The target was spermine synthase.

Target sequence: MSTTASSSEEQMAELSCANLPAQARVLIGGLGFGFTLKRVLALTGPDAVVDVAELLPVIVEWNREFLHEVNGQLLDDPRVRIHVRDVYELIDGCGNERYDTILLDVDNGPDPFVQDVNERLYQKPGIERIKQALRPGGRVIFWSAHPDKSFAKSLQGAFRNVECIPAKAYPKAKRFTHTLFVADRT

Starting minibinder sequence: MYIMDIESPLQARIFLKFAKSLVKWYPQLKLEQFEVKDGKAIIKLPKKYYGFLRKFEYFLMKIFN

Folding the sequences together gives this model.
């Protein structure tokens, strides 16, 4: 039975942002309609840094031009750094500026407006890069259209406390076609 | 075709901006595929777009909340 408390975006943010330090560094892969970012901003303090990677400029345009009428001007929040880039590039290039938590909502499956397939993130080399981009004790959450036991096993090989939580593609969906994969770095 | 409720002038304005942006960024789409009539948004796109349109509909309905 689905939770009645929150959307998958809200649940993802809530699971990732529990117990963050005051100067938390957060990476969000995928801006979408802004719900994940909005909830992350509500759950983090004023000294947090929230990097958002969005590959499609049209999505950023929507958040600035008209989605603000519902969500507010999220991209004007001083904590937010918007990057029109593949999130893999931020993960691979973070160096010593590691994240307390990484939220990945880049597997949009049947969405015909999203072209990028970030399959690298779900492969062992990508998983290792995500691990290195997290601070010790940090958490990664994947929102995935492809619940795959092989992927869960790969996460268990690299992380601890791996959980697979059924999720809906959108709040009114009848079926749980997606999975939240939660994993903690040692 | 996809049909969603438009219950306020704000929702209509947001829908029309959304439609204009889609046509701007995606050359295969035409503005006449998007219409507001009788309190409904009418979207004449193939079913492969419906998953995305449901996400937008959810966003649009949040205006009530």
């Amino acid at each position: 039975m689905s939770t009645t408390a929150s959307s998958s975006e809200e649940q993802m943010a809530e699971l990732s942002c529990a117990n963050l330090p005051a100067q938390a560094r957060v990476l969000i892969g995928g801006l979408g309609f802004g719900f994940t970012l909005k909830r992350v901003l509500a759950l983090t303090g004023p000294d947090a840094v929230v990097d958002v990677a969005e590959l499609l400029p049209v999505i950023v345009e929507w958040n600035r031009e008209f989605l603000h009428e519902v969500n507010g001007q999220l991209l004007d929040d001083p904590r937010v750094r918007i990057h029109v880039r593949d999130v893999y590039e931020l993960i691979d290039g973070c160096g010593n500026e590691r994240y307390d938590t990484i939220l990945l909502d880049v597997d949009n499956g049947p969405d015909p407006f999203v072209q990028d397939v970030n399959e690298r993130l779900y492969q062992k080399p990508g998983i290792e890069r995500i691990k290195q981009a997290l601070r010790p004790g940090g958490r990664v959450i994947f929102w995935s259209a492809h619940p795959d036991k092989s992927f869960a096993k790969s996460l268990q090989g690299a992380f601890r406390n791996v959980e697979c939580i059924p999720a809906k593609a959108y709040p009114k969906a009848k079926r749980f076609t997606h999975t939240l994969f939660v994993a903690d770095r040692t | 075709m996809y049909i969603m409720d438009i219950e306020s002038p704000l929702q209509a304005r947001i829908f029309l901006k959304f439609a204009k942006s889609l046509v701007k960024w995606y050359p295969q789409l035409k503005l006449e595929q998007f219409e507001v009539k009788d309190g409904k948004a009418i979207i004449k796109l193939p079913k492969k777009y419906y998953g995305f349109l449901r996400k937008f509909e959810y966003f649009l309905m949040k205006i009530f909340n």

All structures and binding outcomes described here were computed, not measured.

Round 1 put alanine in place of the binder's Phe18. According to the structural model, this greatly increased binding. Both side chains reached from the first helix to target Trp62 and Phe66, but with alanine, binder Phe56 also met target Trp62. The larger ring may have crowded this aromatic patch. The variant became the reference, the best design so far and the basis for further changes.

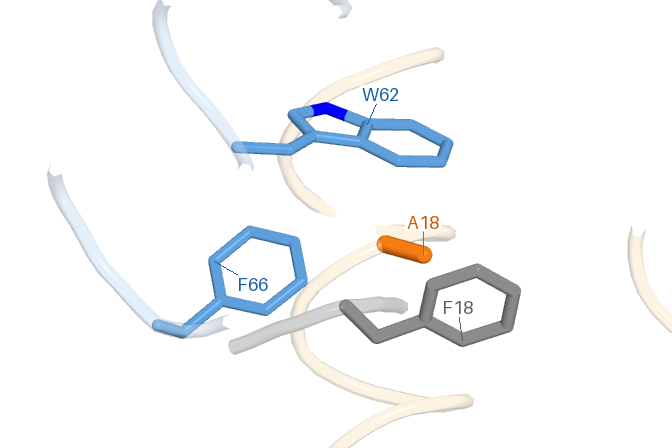
Alanine (orange) in place of binder Phe18 (gray), with target Trp62 and Phe66 (blue). These views use one predicted model apiece and draw its polar contacts as dashes; a bond that most other predictions lack is treated as absent in the text.

Round 2 put aspartate in place of Leu10 and leucine in place of Tyr58, a large predicted loss for binding. Binder position 10 gave up a marginal contact, position 58 moved from target Ala169 and Tyr170 to Phe33, and the binder shifted, losing its salt bridges to target Glu69. Either change could have been responsible, and neither was kept.

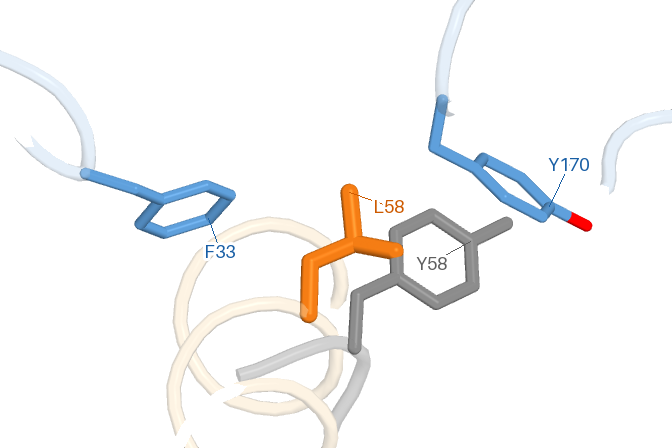
Leucine in place of Tyr58, with target Phe33 and Tyr170 and the old binder superimposed on the new pose.

In round 3, the computed effect of leucine in place of Tyr26 was strongly detrimental. This binder loop residue left target Val58 and Phe113 for Pro110 and Asp111, and binder Leu22, Tyr49 and Phe52 also lost target Phe113. The tyrosine ring probably organized a hydrophobic cluster there, and it was retained.

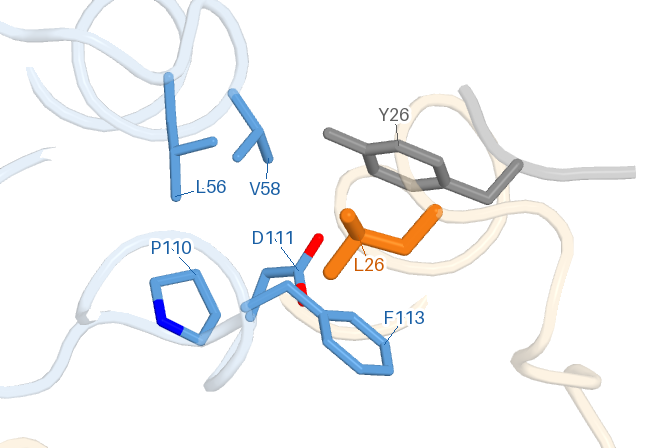
Leucine in place of Tyr26, with target Val58, Pro110, Asp111 and Phe113.

In round 4, isoleucine in place of Tyr49 and glutamine in place of Asn65 were predicted to render the binder far less potent. The tyrosine had covered target Pro112 and Phe113, whereas isoleucine only grazed the latter. Glutamine added a contact with target Pro171, perhaps too little to offset the missing ring. The reference stood.

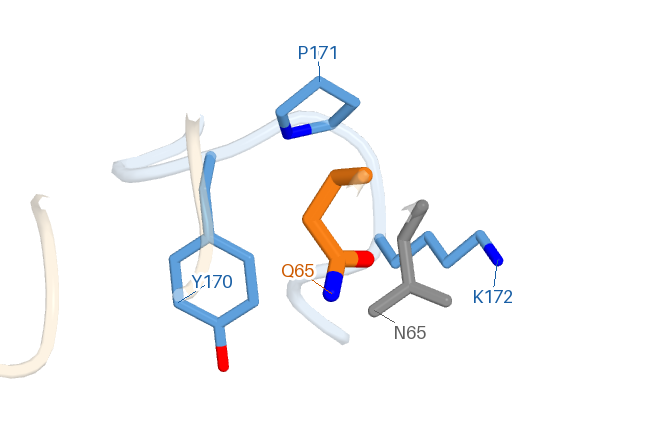
Glutamine in place of Asn65, with target Tyr170, Pro171 and Lys172.

In round 5, the modelled affinity with tryptophan in place of Ile14 and phenylalanine in place of Met61 trailed that of the reference. Phenylalanine stayed against target Tyr170. Tryptophan gained a hydrogen bond to target Glu69, but binder Arg13 and Lys17 lost their salt bridges to that residue, plausibly a poor exchange. Both changes were dropped.

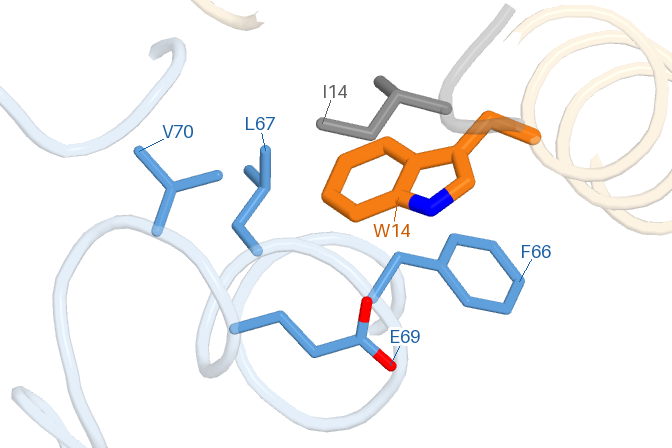
Tryptophan in place of Ile14, with target Phe66, Glu69 and Val70.

Round 6 put leucine in place of Phe52 and glutamate in place of Tyr58. According to the model, binding fell sharply. Binder Phe52 had nestled among target Phe33, Ile59, Trp62 and Phe113, and Tyr58 against target Ala169 and Tyr170. The variant could not be placed reliably, so its contacts offered no explanation, and it was discarded.

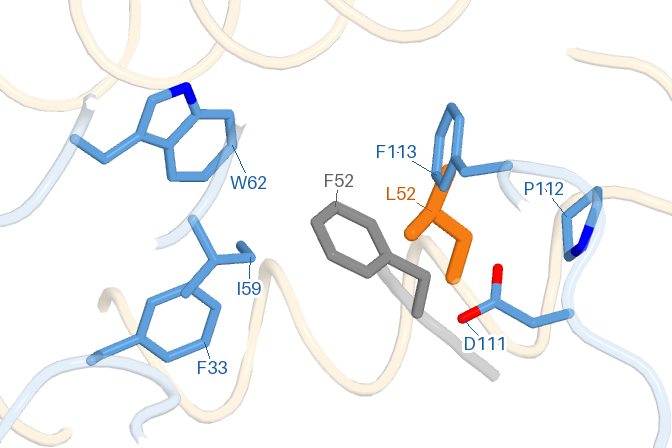
Leucine in place of Phe52, superimposed on the earlier pose, with target Phe33, Ile59, Trp62 and Phe113.

Round 7 tried glutamine in place of Lys62, a heavy predicted loss for binding. From the second helix, the lysine had formed a salt bridge with target Glu9 and lain against target Phe35 and Tyr170. Glutamine kept only Phe35, and the binder shifted. Lysine's charge and reach apparently anchored this region, and it stayed.

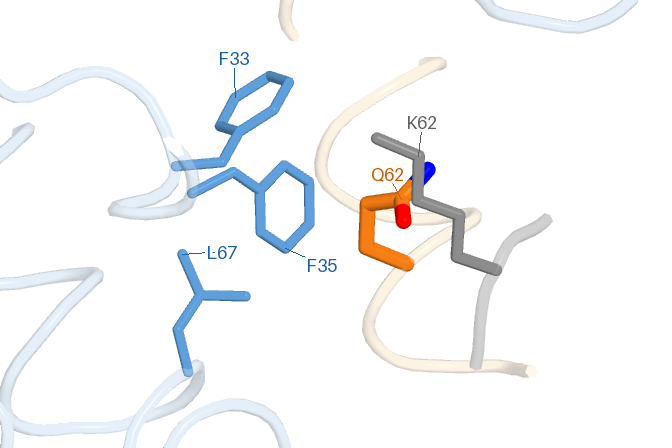
Glutamine in place of Lys62, with target Phe33, Phe35 and Leu67 and the old binder superimposed on the new pose.

In round 8, the computed effect of asparagine in place of Lys55 and glutamate in place of Phe64 was strongly favorable. The lysine had merely brushed target Phe33, and neither new residue held a stable contact, so local contacts did not explain the gain. Farther away, binder Ile14 acquired target Phe33, Leu67 and Val70. Both changes joined Ala18 in the reference.

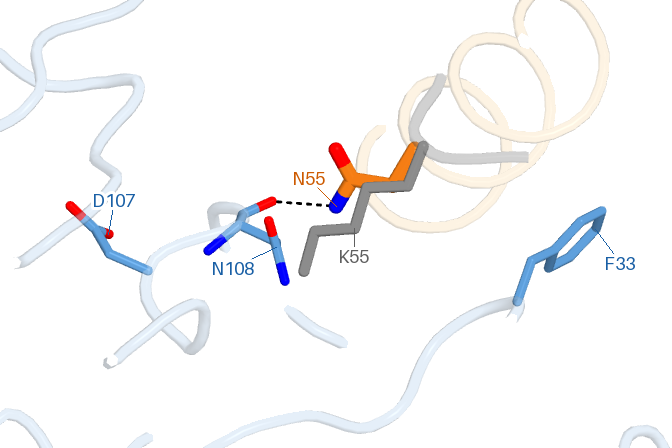
Asparagine in place of Lys55, with target Phe33, Asp107 and Asn108.

In round 9, leucine in place of Phe56 and threonine in place of Tyr58 were predicted to make the binder much less potent. Leucine lost target Trp62 and threonine lost target His178, suggesting that smaller side chains could not span the surfaces the rings had covered. Neither was kept.

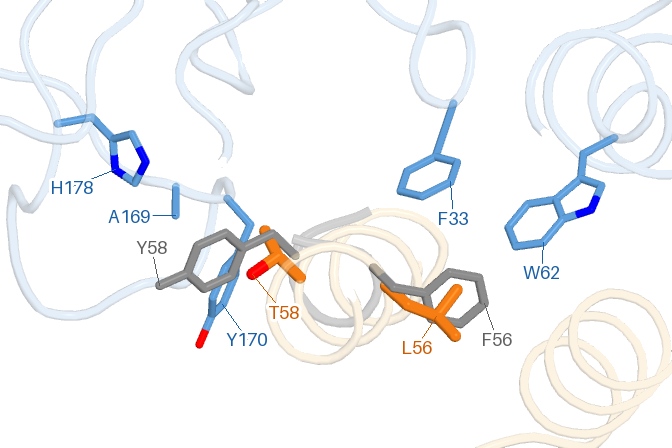
Threonine in place of Tyr58 and leucine in place of Phe56, with target Phe33, Trp62, Tyr170 and His178.

In round 10, the modelled affinity with tyrosine in place of Lys48 and serine in place of Asn55 roughly equalled that of the reference. Tyrosine firmed up a faint contact with target Pro112, and serine added a hydrogen bond to target Asn108. The extra contacts brought no evident benefit, and the reference stood.

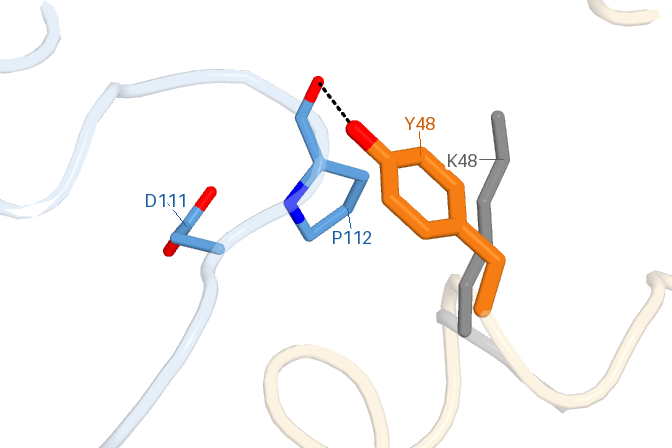
Tyrosine in place of Lys48, with target Asp111 and Pro112.

Round 11 put glutamine in place of Lys62 in the current reference. According to the model, binding decreased. Glutamine reached target Pro171 but again gave up target Glu9 and Tyr170, supporting the inference that a long, positive side chain suited this site. Lysine remained.

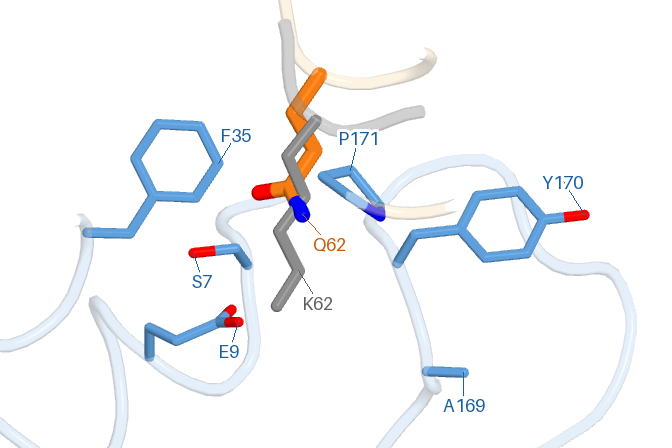
Glutamine in place of Lys62, with target Glu9, Phe35, Tyr170 and Pro171.

Round 12 put lysine in place of Asn55, a predicted loss for binding. Lysine formed a salt bridge with target Asp107 where asparagine had no lasting partner, so the contacts did not explain the result. Asparagine was kept, and this lone reversal suggested that it had contributed in round 8.

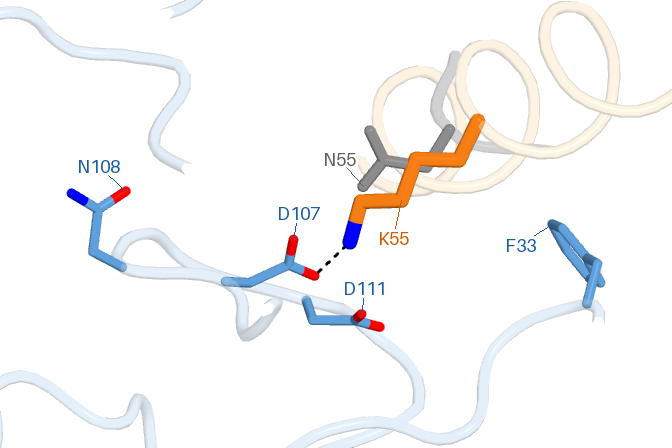
Lysine in place of Asn55, with target Phe33, Asp107, Asn108 and Asp111.

In round 13, the computed effect of threonine in place of Ser21 and glutamine in place of Met61 was about neutral. Threonine lost serine's hydrogen bonds to target Glu61 and Trp62 but rested against both and against target Val58. A new backbone hydrogen bond from binder Ala18 to target Trp62 may have compensated. Glutamine preserved the contact with target Tyr170. The reference was unchanged.

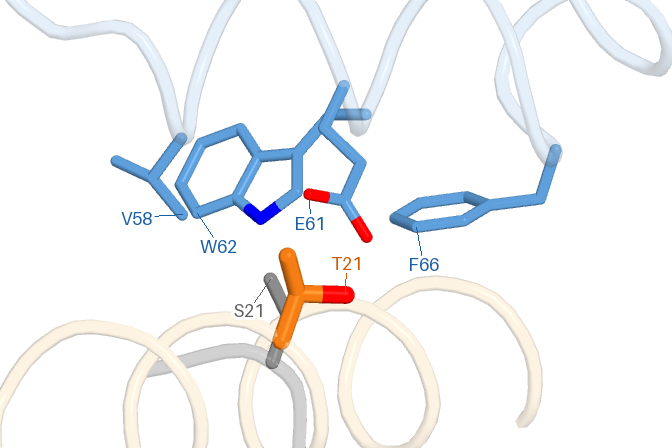
Threonine in place of Ser21, with target Val58, Glu61, Trp62 and Phe66.

In round 14, phenylalanine in place of Ala18 and lysine in place of Asn55 were predicted to leave the binder far less potent. The ring added target Phe66, and lysine met target Phe33, Asn108 and Trp143. However, the binder shifted and its Phe56 lost target Trp62, consistent with the crowding inferred in round 1. Both changes were rejected.

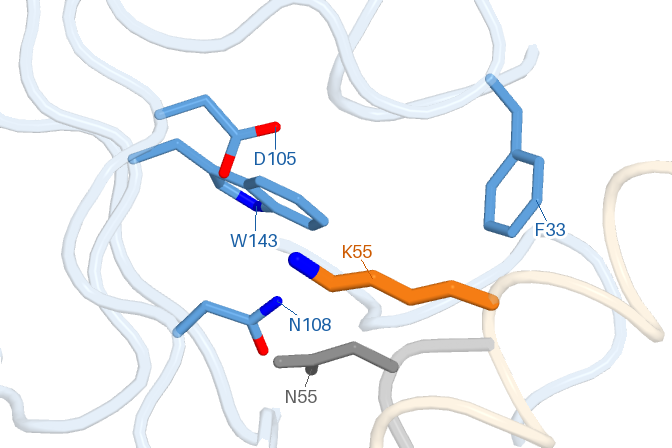
Lysine in place of Asn55, with target Phe33, Asn108 and Trp143.

In round 15, the modelled affinity with phenylalanine in place of Leu22 and methionine in place of Phe56 fell below that of the reference. Leucine had touched target Trp62 and Phe113, whereas phenylalanine, possibly too bulky, found no stable partner. Methionine lost target Phe33. Despite a new salt bridge from binder Glu57 to target Arg175, the reference stood.

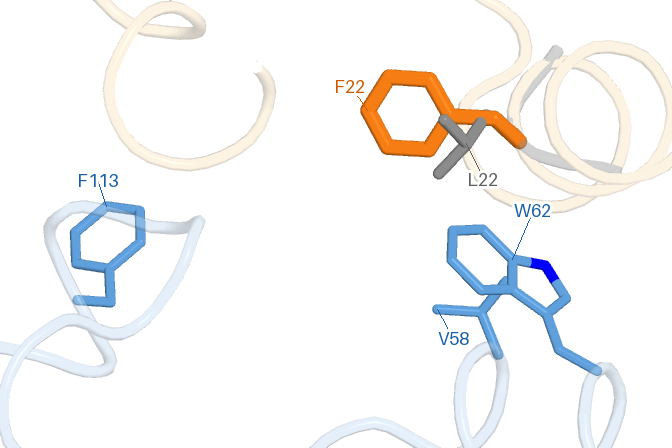
Phenylalanine in place of Leu22, with target Val58, Trp62 and Phe113.

Round 16 put leucine in place of Tyr26 and histidine in place of Tyr58. According to the model, binding dropped steeply. Leucine again left target Phe113 for Pro110 and Asp111, histidine kept only target Tyr170, and the binder shifted. Given round 3, leucine alone might have caused the loss. Neither change was kept.

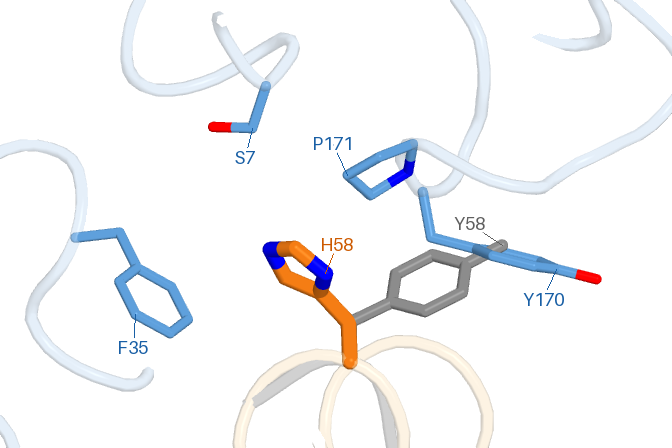
Histidine in place of Tyr58, with target Phe35, Tyr170 and Pro171 and the old binder superimposed on the new pose.

Round 17 put lysine in place of Asn55 and asparagine in place of Phe59, a predicted gain for binding. Lysine touched target Asp107, the new asparagine kept target Phe33 but released Gly32 and Phe35, and binder Tyr26 regained target Val58. Because lysine alone had been unfavorable in round 12, the gain pointed to binder Asn59, although its reduced contacts did not explain why. Both changes were kept.

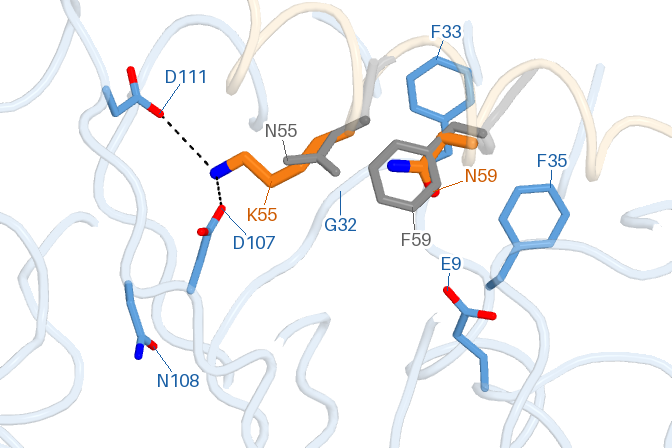
Asparagine in place of Phe59 and lysine in place of Asn55, with target Gly32, Phe33, Phe35 and Asp107.

This variant was the best overall, with a confidently modelled interface and far better predicted binding than the start. It differed from the start at Ala18, Asn59 and Glu64.

Final sequence: MYIMDIESPLQARIFLKAAKSLVKWYPQLKLEQFEVKDGKAIIKLPKKYYGFLRKFEYNLMKIEN

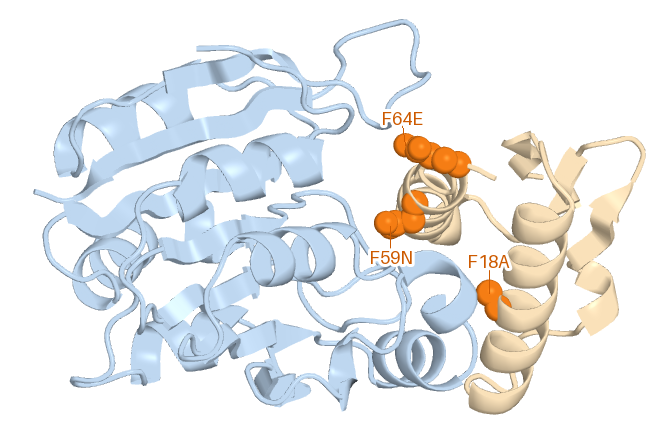
The final complex, with the target pale blue, the binder pale orange and side chains that differ from the start as orange spheres.

The predictions favored a binder that covered the target's aromatic surface without crowding it. On the first helix, this meant small Ala18 and aliphatic Leu22 against target Trp62, with Ile14 against target Phe33 and Phe66. Binder rings served at Tyr26, Tyr49 and Phe52 around target Phe113, at Phe56 by target Phe33 and Trp62, and at Tyr58 by target Tyr170, although of these only Tyr26 was tested alone. Positive side chains met the target's acids: binder Lys62 paired with target Glu9, and the untested Arg13 and Lys17 with target Glu69. Asparagine was preferred to phenylalanine at binder position 59, and to lysine at 55 when compared alone.

The predictions disfavored a bulky ring at binder position 18, loss of the charge at 62, and variants that replaced the rings at 26, 49, 52, 56 or 58. An added hydrogen bond or salt bridge did not by itself ensure better predicted binding.